Nanobody substitutions against a DUF3489 domain-containing protein

The target is a DUF3489 domain-containing protein from Sphingomonadales, possibly a single domain of it: MSRTTRKAAEQANTSPEPTTKIGTVTALLQRKIGATLAEMMDATGWQPHSTRAVLTGLRKKGHVLEKSKRDDATCYRIVELA

The starting nanobody, numbered sequentially rather than by an antibody scheme, is: QVQLQESGGGLVQAGGSLRLSCAASGSIGRINVDGWYRQAPGKLRELVAAINRFGNTLYADSVKGRFTISRDNAKNTVYLQMNSLKAEDTAVYYCNAYVIINGEIHDYWGQGTQVTVSS

Backbone model:
């Protein structure tokens, strides 16, 4: 049996809450089944625009994200880390 | 602690049906049951079906049209209805869940329930 822990890549000199939440979303996206927008919003309390902006930021940092569908919802997954 | 109790496995003839249940309980955080994976001898564990608390589903191609995943959020329980079972469905079936603790994701697995399909 194994327990997997994923954390934010860095929590330098910024507010812990924004860094921790980005870390949580990054960890959700690394799961085999990825995460829908609603799941990421539920985990963070973010609005849809803020959540999409984080996805854009992850891509700009070099993470490779794939989109897929879970019924009518778009699902995102990190398939290659930066 | 988190506990995932799987049930509903067993021996069944090809073409038959089984219904698996995974009930989550524990005293820490909201437990997010994700769905079902399976592992046959000598093979890697593979996704069978997933469902989130919003009802969004995902199925492996090999089970589409034969398996249906569902959930009861009040009971924090996820079900897998398996119809038209085939010998290649023989495996140990595991449910998977996660909990977010201090921004970190902790994965949990059930003990597994054996499904054996005889021809």
């Amino acid at each position: 049996m194994s327990r997997t822990t994923r954390k934010a890549a860095e929590q330098a000199n910024t507010s812990p809450e924004p860094t921790t939440k980005i870390g949580t979303v990054t960890a959700l996206l690394q799961r085999k089944i990825g995460a829908t927008l609603a799941e990421m919003m539920d985990a963070t309390g973010w609005q849809p625009h803020s959540t999409r902006a984080v996805l854009t930021g992850l891509r700009k940092k070099g993470h490779v994200l794939e989109k897929s569908k879970r019924d009518d919802a778009t699902c995102y997954r990190i398939v290659e880390l930066a | 602690q988190v506990q995932l109790q799987e049930s509903g496995g067993g021996l069944v003839q090809a073409g038959g049906s089984l219904r698996l249940s995974c009930a989550a309980s524990g005293s820490i955080g909201r437990i997010n049951v994700d769905g079902w994976y399976r592992q046959a001898p000598g093979k890697l564990r593979e996704l069978v079906a997933a469902i989130n608390r919003f009802g969004n589903t995902l199925y492996a191609d090999s089970v589409k049209g034969r398996f249906t995943i569902s959930r009861d959020n009040a009971k924090n329980t996820v079900y897998l209805q398996m119809n038209s079972l085939k010998a290649e469905d023989t495996a140990v079936y595991y449910c998977n869940a996660y909990v977010i603790i201090n921004g970190e994701i902790h994965d949990y697995w059930g003990q597994g329930t054996q499904v054996t399909v005889s021809s």

Every structure and outcome here comes from a computed prediction, with nothing measured in an assay.

The first candidate carries D34S in CDR1, and the binder is now predicted to bind the target far less readily. In the starting design, D34 forms a salt bridge with target R31 and rests against target I33, although it also lies near the like-charged target E39. Serine is shorter and neutral, and the model cannot place this variant reliably. The salt bridge probably matters more than any relief from repulsion. The starting sequence remains the working design.

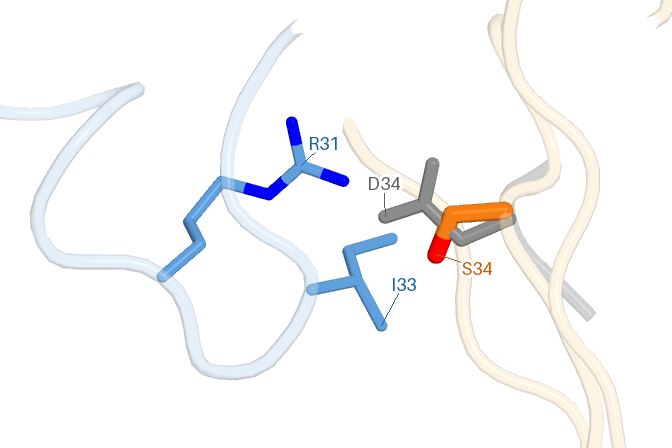
D34S is laid onto the earlier pose beside target R31 and I33, with the old side chain in gray, the new one in orange and target residues in blue. Here and below, any dashes link polar atoms that lie close in one sampled model; the text goes by what most predictions agree on, which may be fewer bonds.

Engineered into the working design, D34L and the CDR2 substitution G55R greatly loosen predicted binding. Leucine could in principle suit target I33, but it cannot pair with target R31. Binder G55 only grazes target D71, and arginine adds considerable bulk there. With no dependable pose, the two effects cannot be separated, though the loss of D34 fits the previous result. Neither is kept.

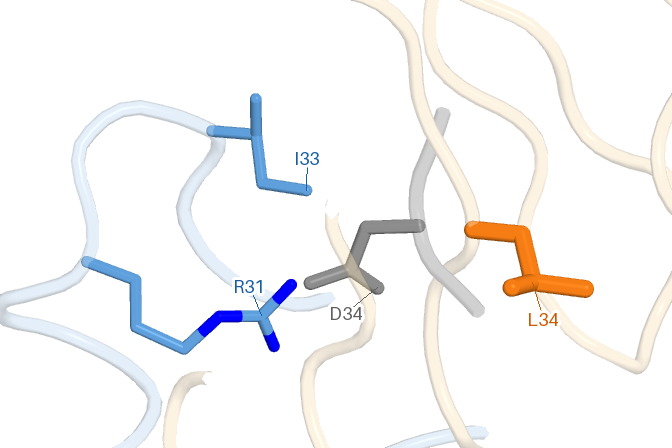
D34L is overlaid on the earlier pose, next to target R31 and I33.

What T57W in CDR2 and G103D in CDR3 do together is boost predicted binding. W57 trades one of threonine's hydrogen bonds to target D71 for packing against that loop residue, and holds it through a backbone-to-backbone bond. D103 keeps glycine's backbone hydrogen bond to target T24, and adds a salt bridge with target K21 and a hydrogen bond and close contact with target T20. Binder I105 also comes to rest against T24. Either substitution could account for the gain, and the pair becomes part of the working design.

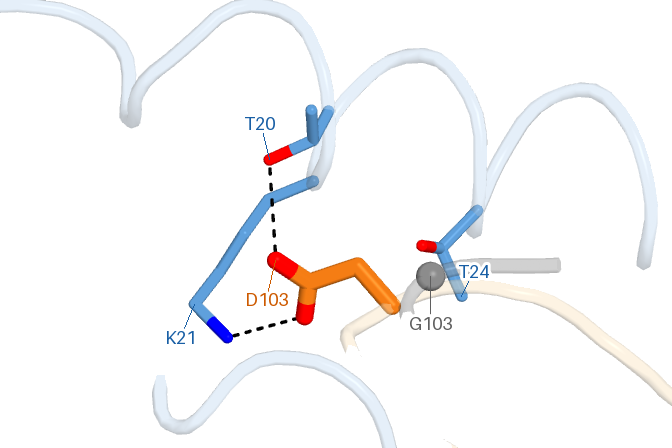
G103D is shown with target T20, K21 and T24.

On the next prediction, L58Q in CDR2 would make binding weaker. L58 lies against both target I33 and target R70. Glutamine stays on R70 and gains a hydrogen bond to it, but loses I33. The new polar contact apparently does not repay the loss of nonpolar cover on the isoleucine, so L58 stays.

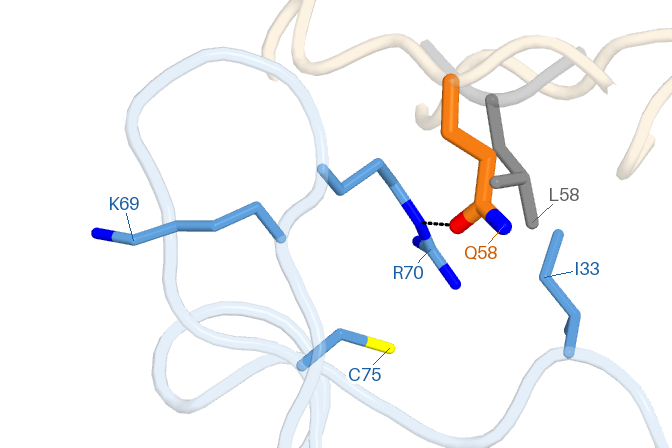
L58Q is shown among target I33, K69, R70 and C75.

Modelled binding after N52P in CDR2 is far worse than that of the working design. Here N52 sits against target E39 and hydrogen bonds to it. Proline cannot donate that bond and also restricts the backbone, and either could explain why the model finds no convincing arrangement of the complex. N52 is retained.

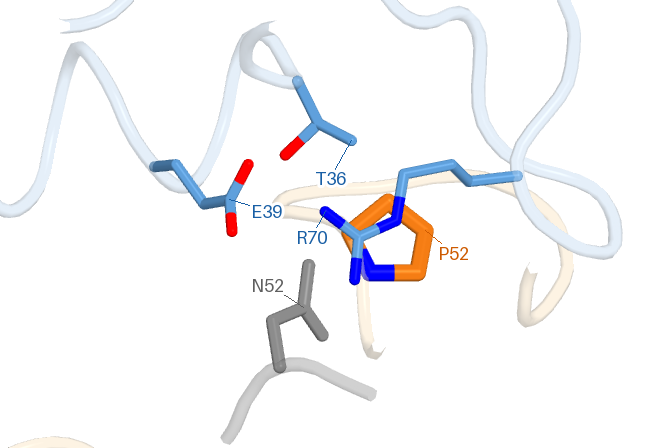
N52P is placed on the earlier pose near target T36, E39 and R70.

A50Q with R53K, both in CDR2, makes predicted binding much weaker. The small A50 touches target I33, while R53 forms a salt bridge with target D42. Glutamine may crowd the first site, and lysine keeps the charge at the second but lacks arginine's reach and broad hydrogen-bonding head. The variant's placement is too uncertain to assign blame, and both are dropped.

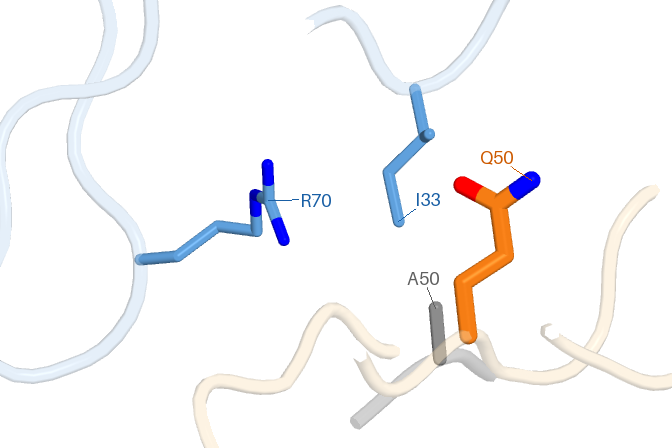
A50Q is shown beside target I33 and R70.

The next candidate carries D34E and D103H, and is expected to bind much less readily. Glutamate preserves the charge that pairs with target R31 but carries it farther out, which may spoil the fit beside target I33. Histidine gives up the salt bridge from position 103 to target K21. No trustworthy pose emerges, so the result suggests, without establishing, that length matters as well as charge at position 34. Both aspartates stay.

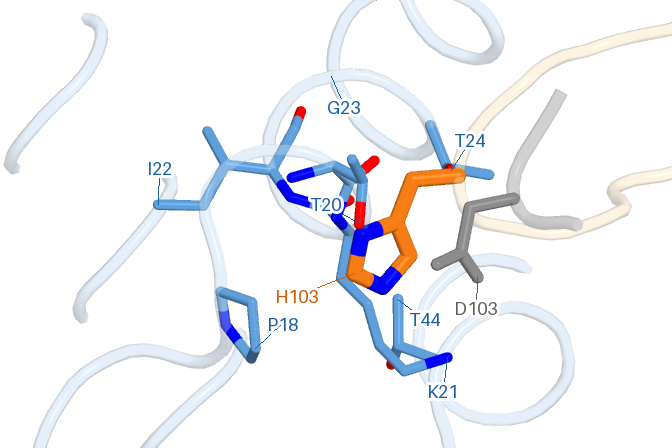
D103H is overlaid on the earlier pose, with target T20, K21 and T24 among the surrounding residues.

Introduced alone, R53S sharply loosens predicted binding. Serine has neither the charge nor the length to replace the salt bridge with target D42, and the model no longer docks the binder with confidence. That ion pair is probably one of the anchors of the interface, even though binder R30 also pairs with D42 in the starting design. The working design keeps R53.

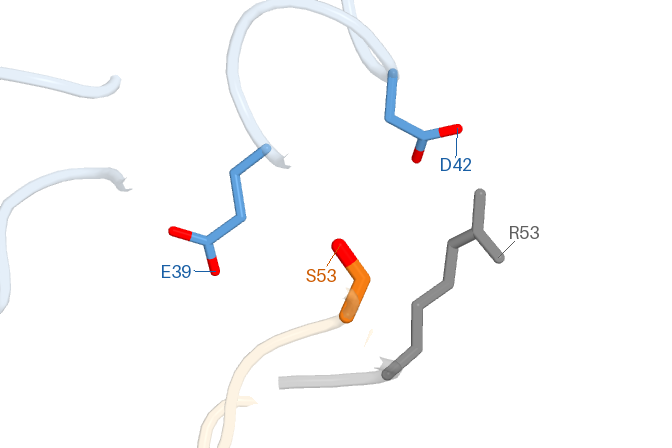
R53S is laid onto the earlier pose opposite target E39 and D42.

What D103Y does is leave predicted binding about as it was. Tyrosine loses the salt bridge with target K21 and the hydrogen bond to target T20, but lies against both residues and preserves the backbone bond to target T24. Binder I105 slips off T24. Ring packing seems able to stand in for the polar contacts, so negative charge is not essential here, which shifts suspicion for the earlier D34E and D103H result toward position 34. D103 remains.

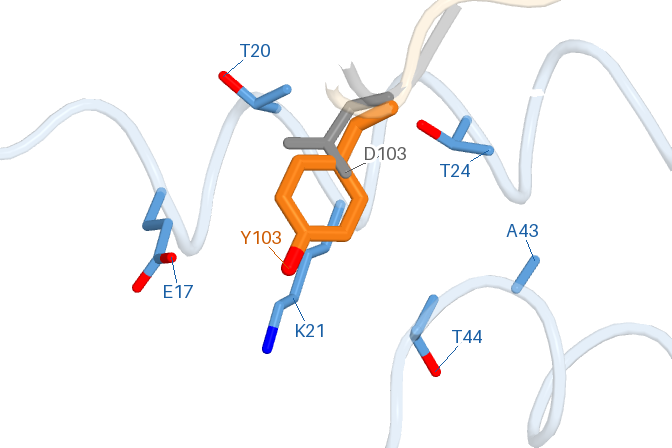
D103Y is shown with target T20, K21, T24 and nearby residues.

On this prediction, F54W in CDR2 would make binding stronger. Both rings lie against target A38, E39 and D42, along one helix. The larger indole may cover that surface more fully, but the partners are unchanged and the contacts alone do not explain the gain. W54 joins the working design.

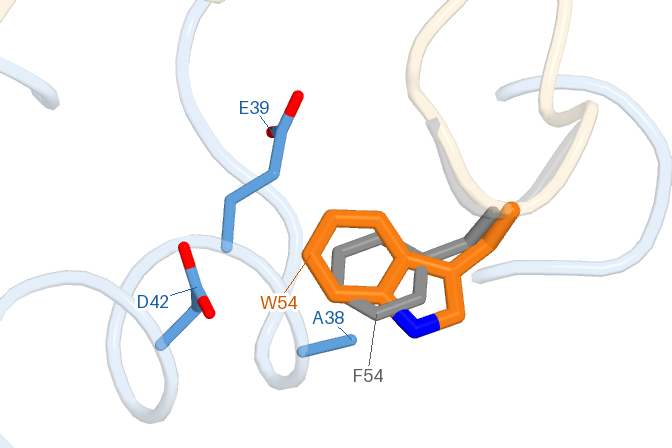
F54W is shown against target A38, E39 and D42.

Computed binding after N52G and the CDR3 substitution Y98L is far worse than that of the working design. Glycine removes the side chain that hydrogen bonds to target E39, and leucine replaces a ring that spans target L28 and R31. The model cannot settle on a pose. The result agrees with N52P, but Y98L could contribute as much, and neither is carried forward.

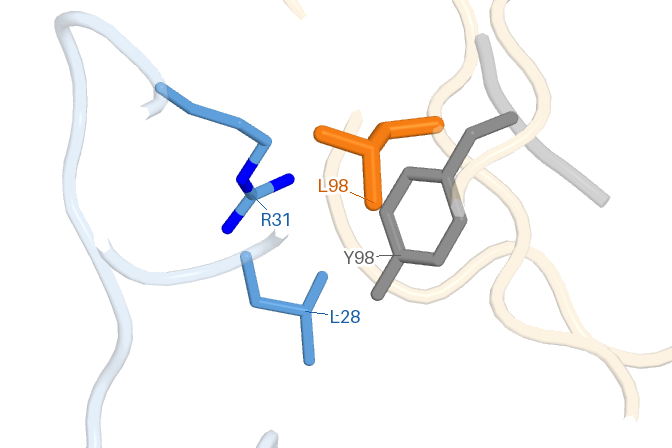
Y98L is superimposed on the earlier pose by target L28 and R31.

V33I in CDR1 with N56Q in CDR2 makes predicted binding stronger. Binder position 33 has no persistent contact with the target as either valine or isoleucine. N56 lies against target R70 and A73, with a backbone hydrogen bond to R70. The longer glutamine keeps that bond and the A73 contact, gives up packing on R70, and reaches target T36, which it both touches and hydrogen bonds. This is the visible change, but an indirect effect of V33I on the loop cannot be excluded. Both enter the working design.

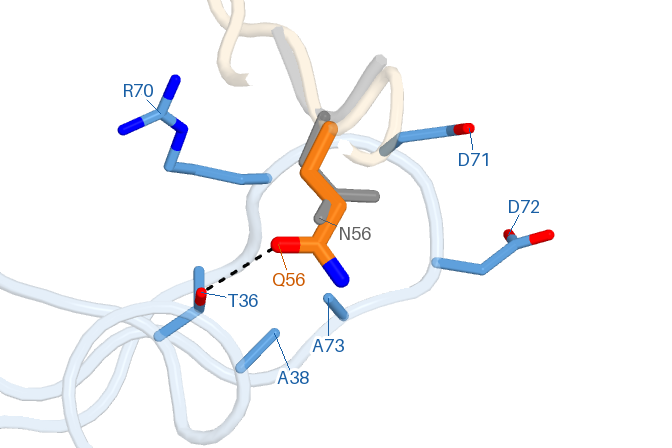
N56Q is shown with target T36, R70, A73 and their neighbours.

With N52K and W54Y, the binder is predicted to bind far less readily. Lysine might seem a natural partner for target E39, but it is much longer than the asparagine that hydrogen bonds there. Tyrosine puts a smaller ring with a polar tip where tryptophan covers target A38, E39 and D42. There is no reliable structure to separate them, although every replacement of N52 so far has come with a large predicted loss. The working design is unchanged.

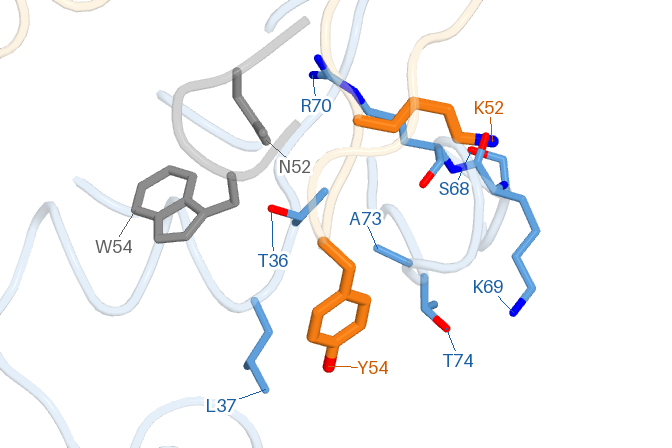
W54Y and N52K are laid onto the earlier pose, with target T36, L37, R70 and A73 among the residues drawn.

Built into the working design, W54F and the CDR3 substitution I105L roughly preserve predicted binding. Phenylalanine meets the same target A38, E39 and D42. Leucine keeps target A27 and L28 but loses T24, and binder W57 gains a hydrogen bond to target D71. Undoing F54W thus has no clear cost in this combination, so tryptophan's advantage may depend on the surrounding sequence. W54 and I105 stay.

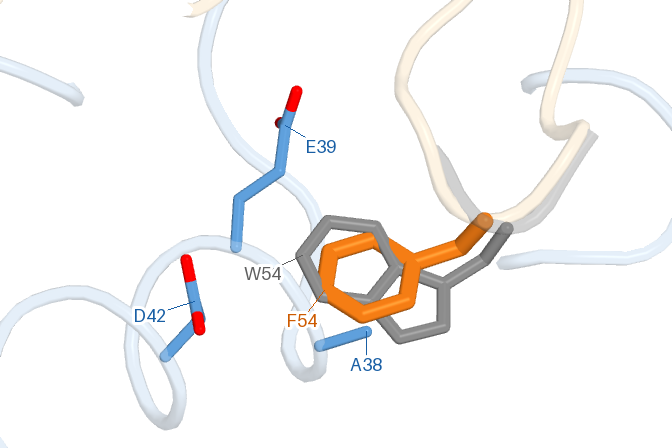
W54F is shown against target A38, E39 and D42.

What E104V and I105L do, side by side in CDR3, is leave modelled binding essentially where it was. In the working design E104 only brushes target T24, and valine does the same. L105 again touches target A27 and L28 without T24. The salt bridge from E104 to target K7 in the starting model is already absent, which may be why removing the charge costs little. Neither is adopted.

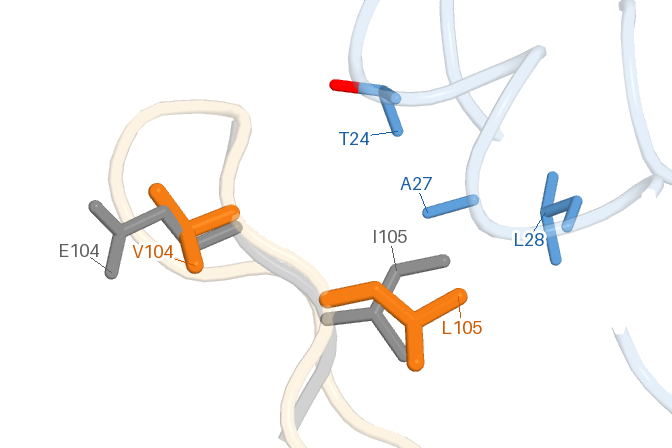
I105L and E104V are shown near target T24, A27 and L28.

By itself, I105L would make predicted binding no different. Leucine covers target A27 and L28 as isoleucine does, so the lost contact with target T24 appears dispensable. This also makes it less likely that I105L hides a large effect of its partner in either of the two preceding candidates. I105 is retained.

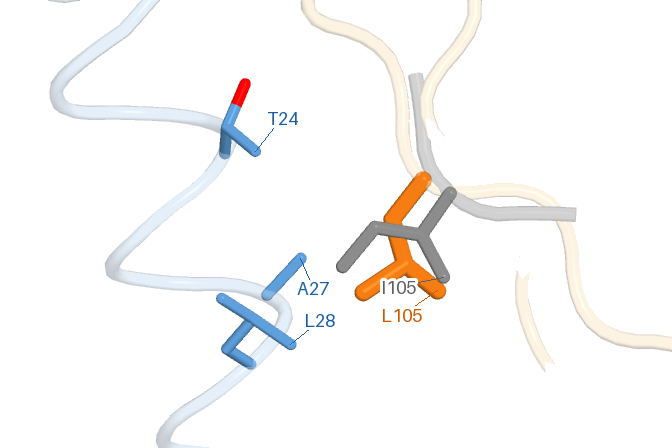
I105L is shown beside target T24, A27 and L28.

Predicted binding after I105L and D107L is on par with that of the working design. L105 behaves as before, resting on target A27 and L28. D107, also in CDR3, pairs with target R6 in the starting model but has no lasting target contact in the working design, and leucine makes none either. The position seems to contribute little, and the pair is not taken up.

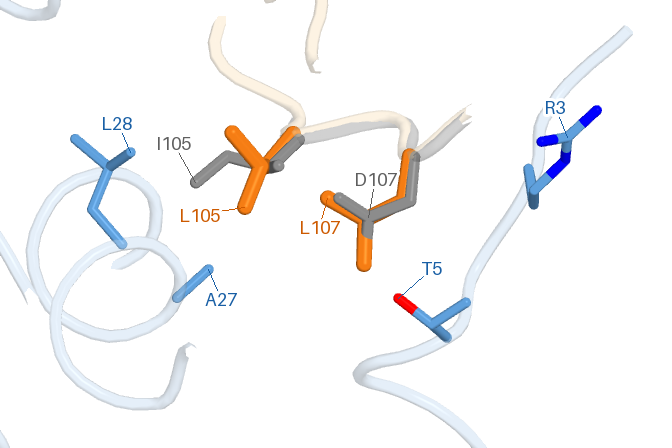
For I105L and D107L, the old binder is laid onto the new pose, with target R3, T5, A27 and L28 drawn.

N32S in CDR1 with Y98K makes predicted binding much weaker. N32 makes only glancing contact with target D42, while Y98 now lies against target L28. Lysine would put a positive charge beside that leucine and near target R31, a plausible reason why the model cannot position the binder with confidence. N32S could also disturb its loop, so the cause remains open. Both are set aside.

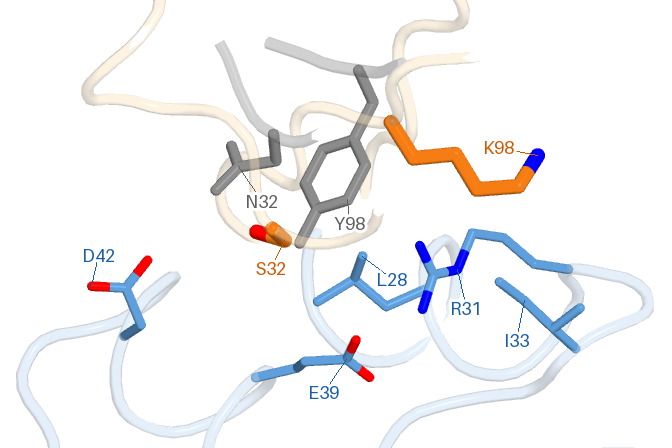
Y98K and N32S are overlaid on the earlier pose, with target L28, R31, I33, E39 and D42.

The best design overall carries V33I, F54W, N56Q, T57W and G103D. It is predicted to bind far better than the start, with a confidently modelled interface, and its sequence is: QVQLQESGGGLVQAGGSLRLSCAASGSIGRINIDGWYRQAPGKLRELVAAINRWGQWLYADSVKGRFTISRDNAKNTVYLQMNSLKAEDTAVYYCNAYVIINDEIHDYWGQGTQVTVSS

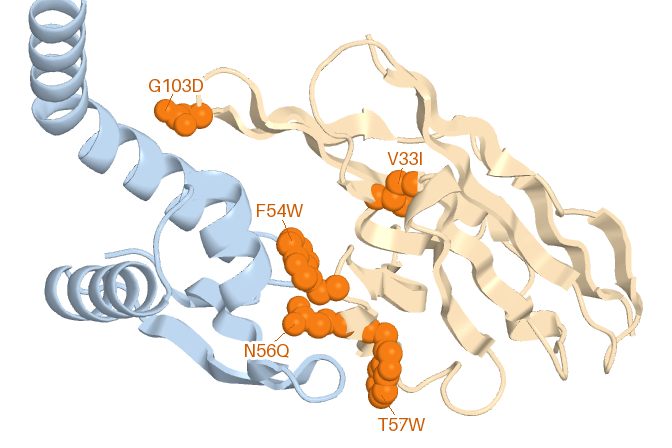
The final complex is shown with the target in pale blue, the binder in pale orange and the side chains that differ from the start as orange spheres.

The predictions favor a binder that keeps a closely matched set of polar contacts: aspartate at 34 for target R31, asparagine at 52 for target E39, and arginine at 53 for target D42. Each has a single substitution that brings a large predicted loss. R30 also pairs with D42, but is untested. Around target I33, the models favor nonpolar cover from binder L47, A50 and L58, with the clearest evidence for L58.

Elsewhere in CDR2, they favor an aromatic ring at 54 over target A38, E39 and D42, with tryptophan ahead of phenylalanine in one comparison and level in another. Q56 reaching target T36 and W57 against target D71 both belong to improved designs, though neither is tested alone. In CDR3, the modelled interface uses Y98 on target L28, the untested I100 on target T24 and A43, and isoleucine or leucine at 105 on target A27 and L28. Position 103 accepts aspartate or tyrosine beside target T20 and K21, both keeping the backbone bond to T24.

The predictions argue against replacing D34, N52 or R53, making position 58 polar and, less certainly, enlarging A50 or removing the ring at 98. Keeping a charge, or supplying the complementary one, is no guarantee at these sites. Positions 104 and 107 look tolerant, but the hydrophobic side chains tried there bring no predicted gain.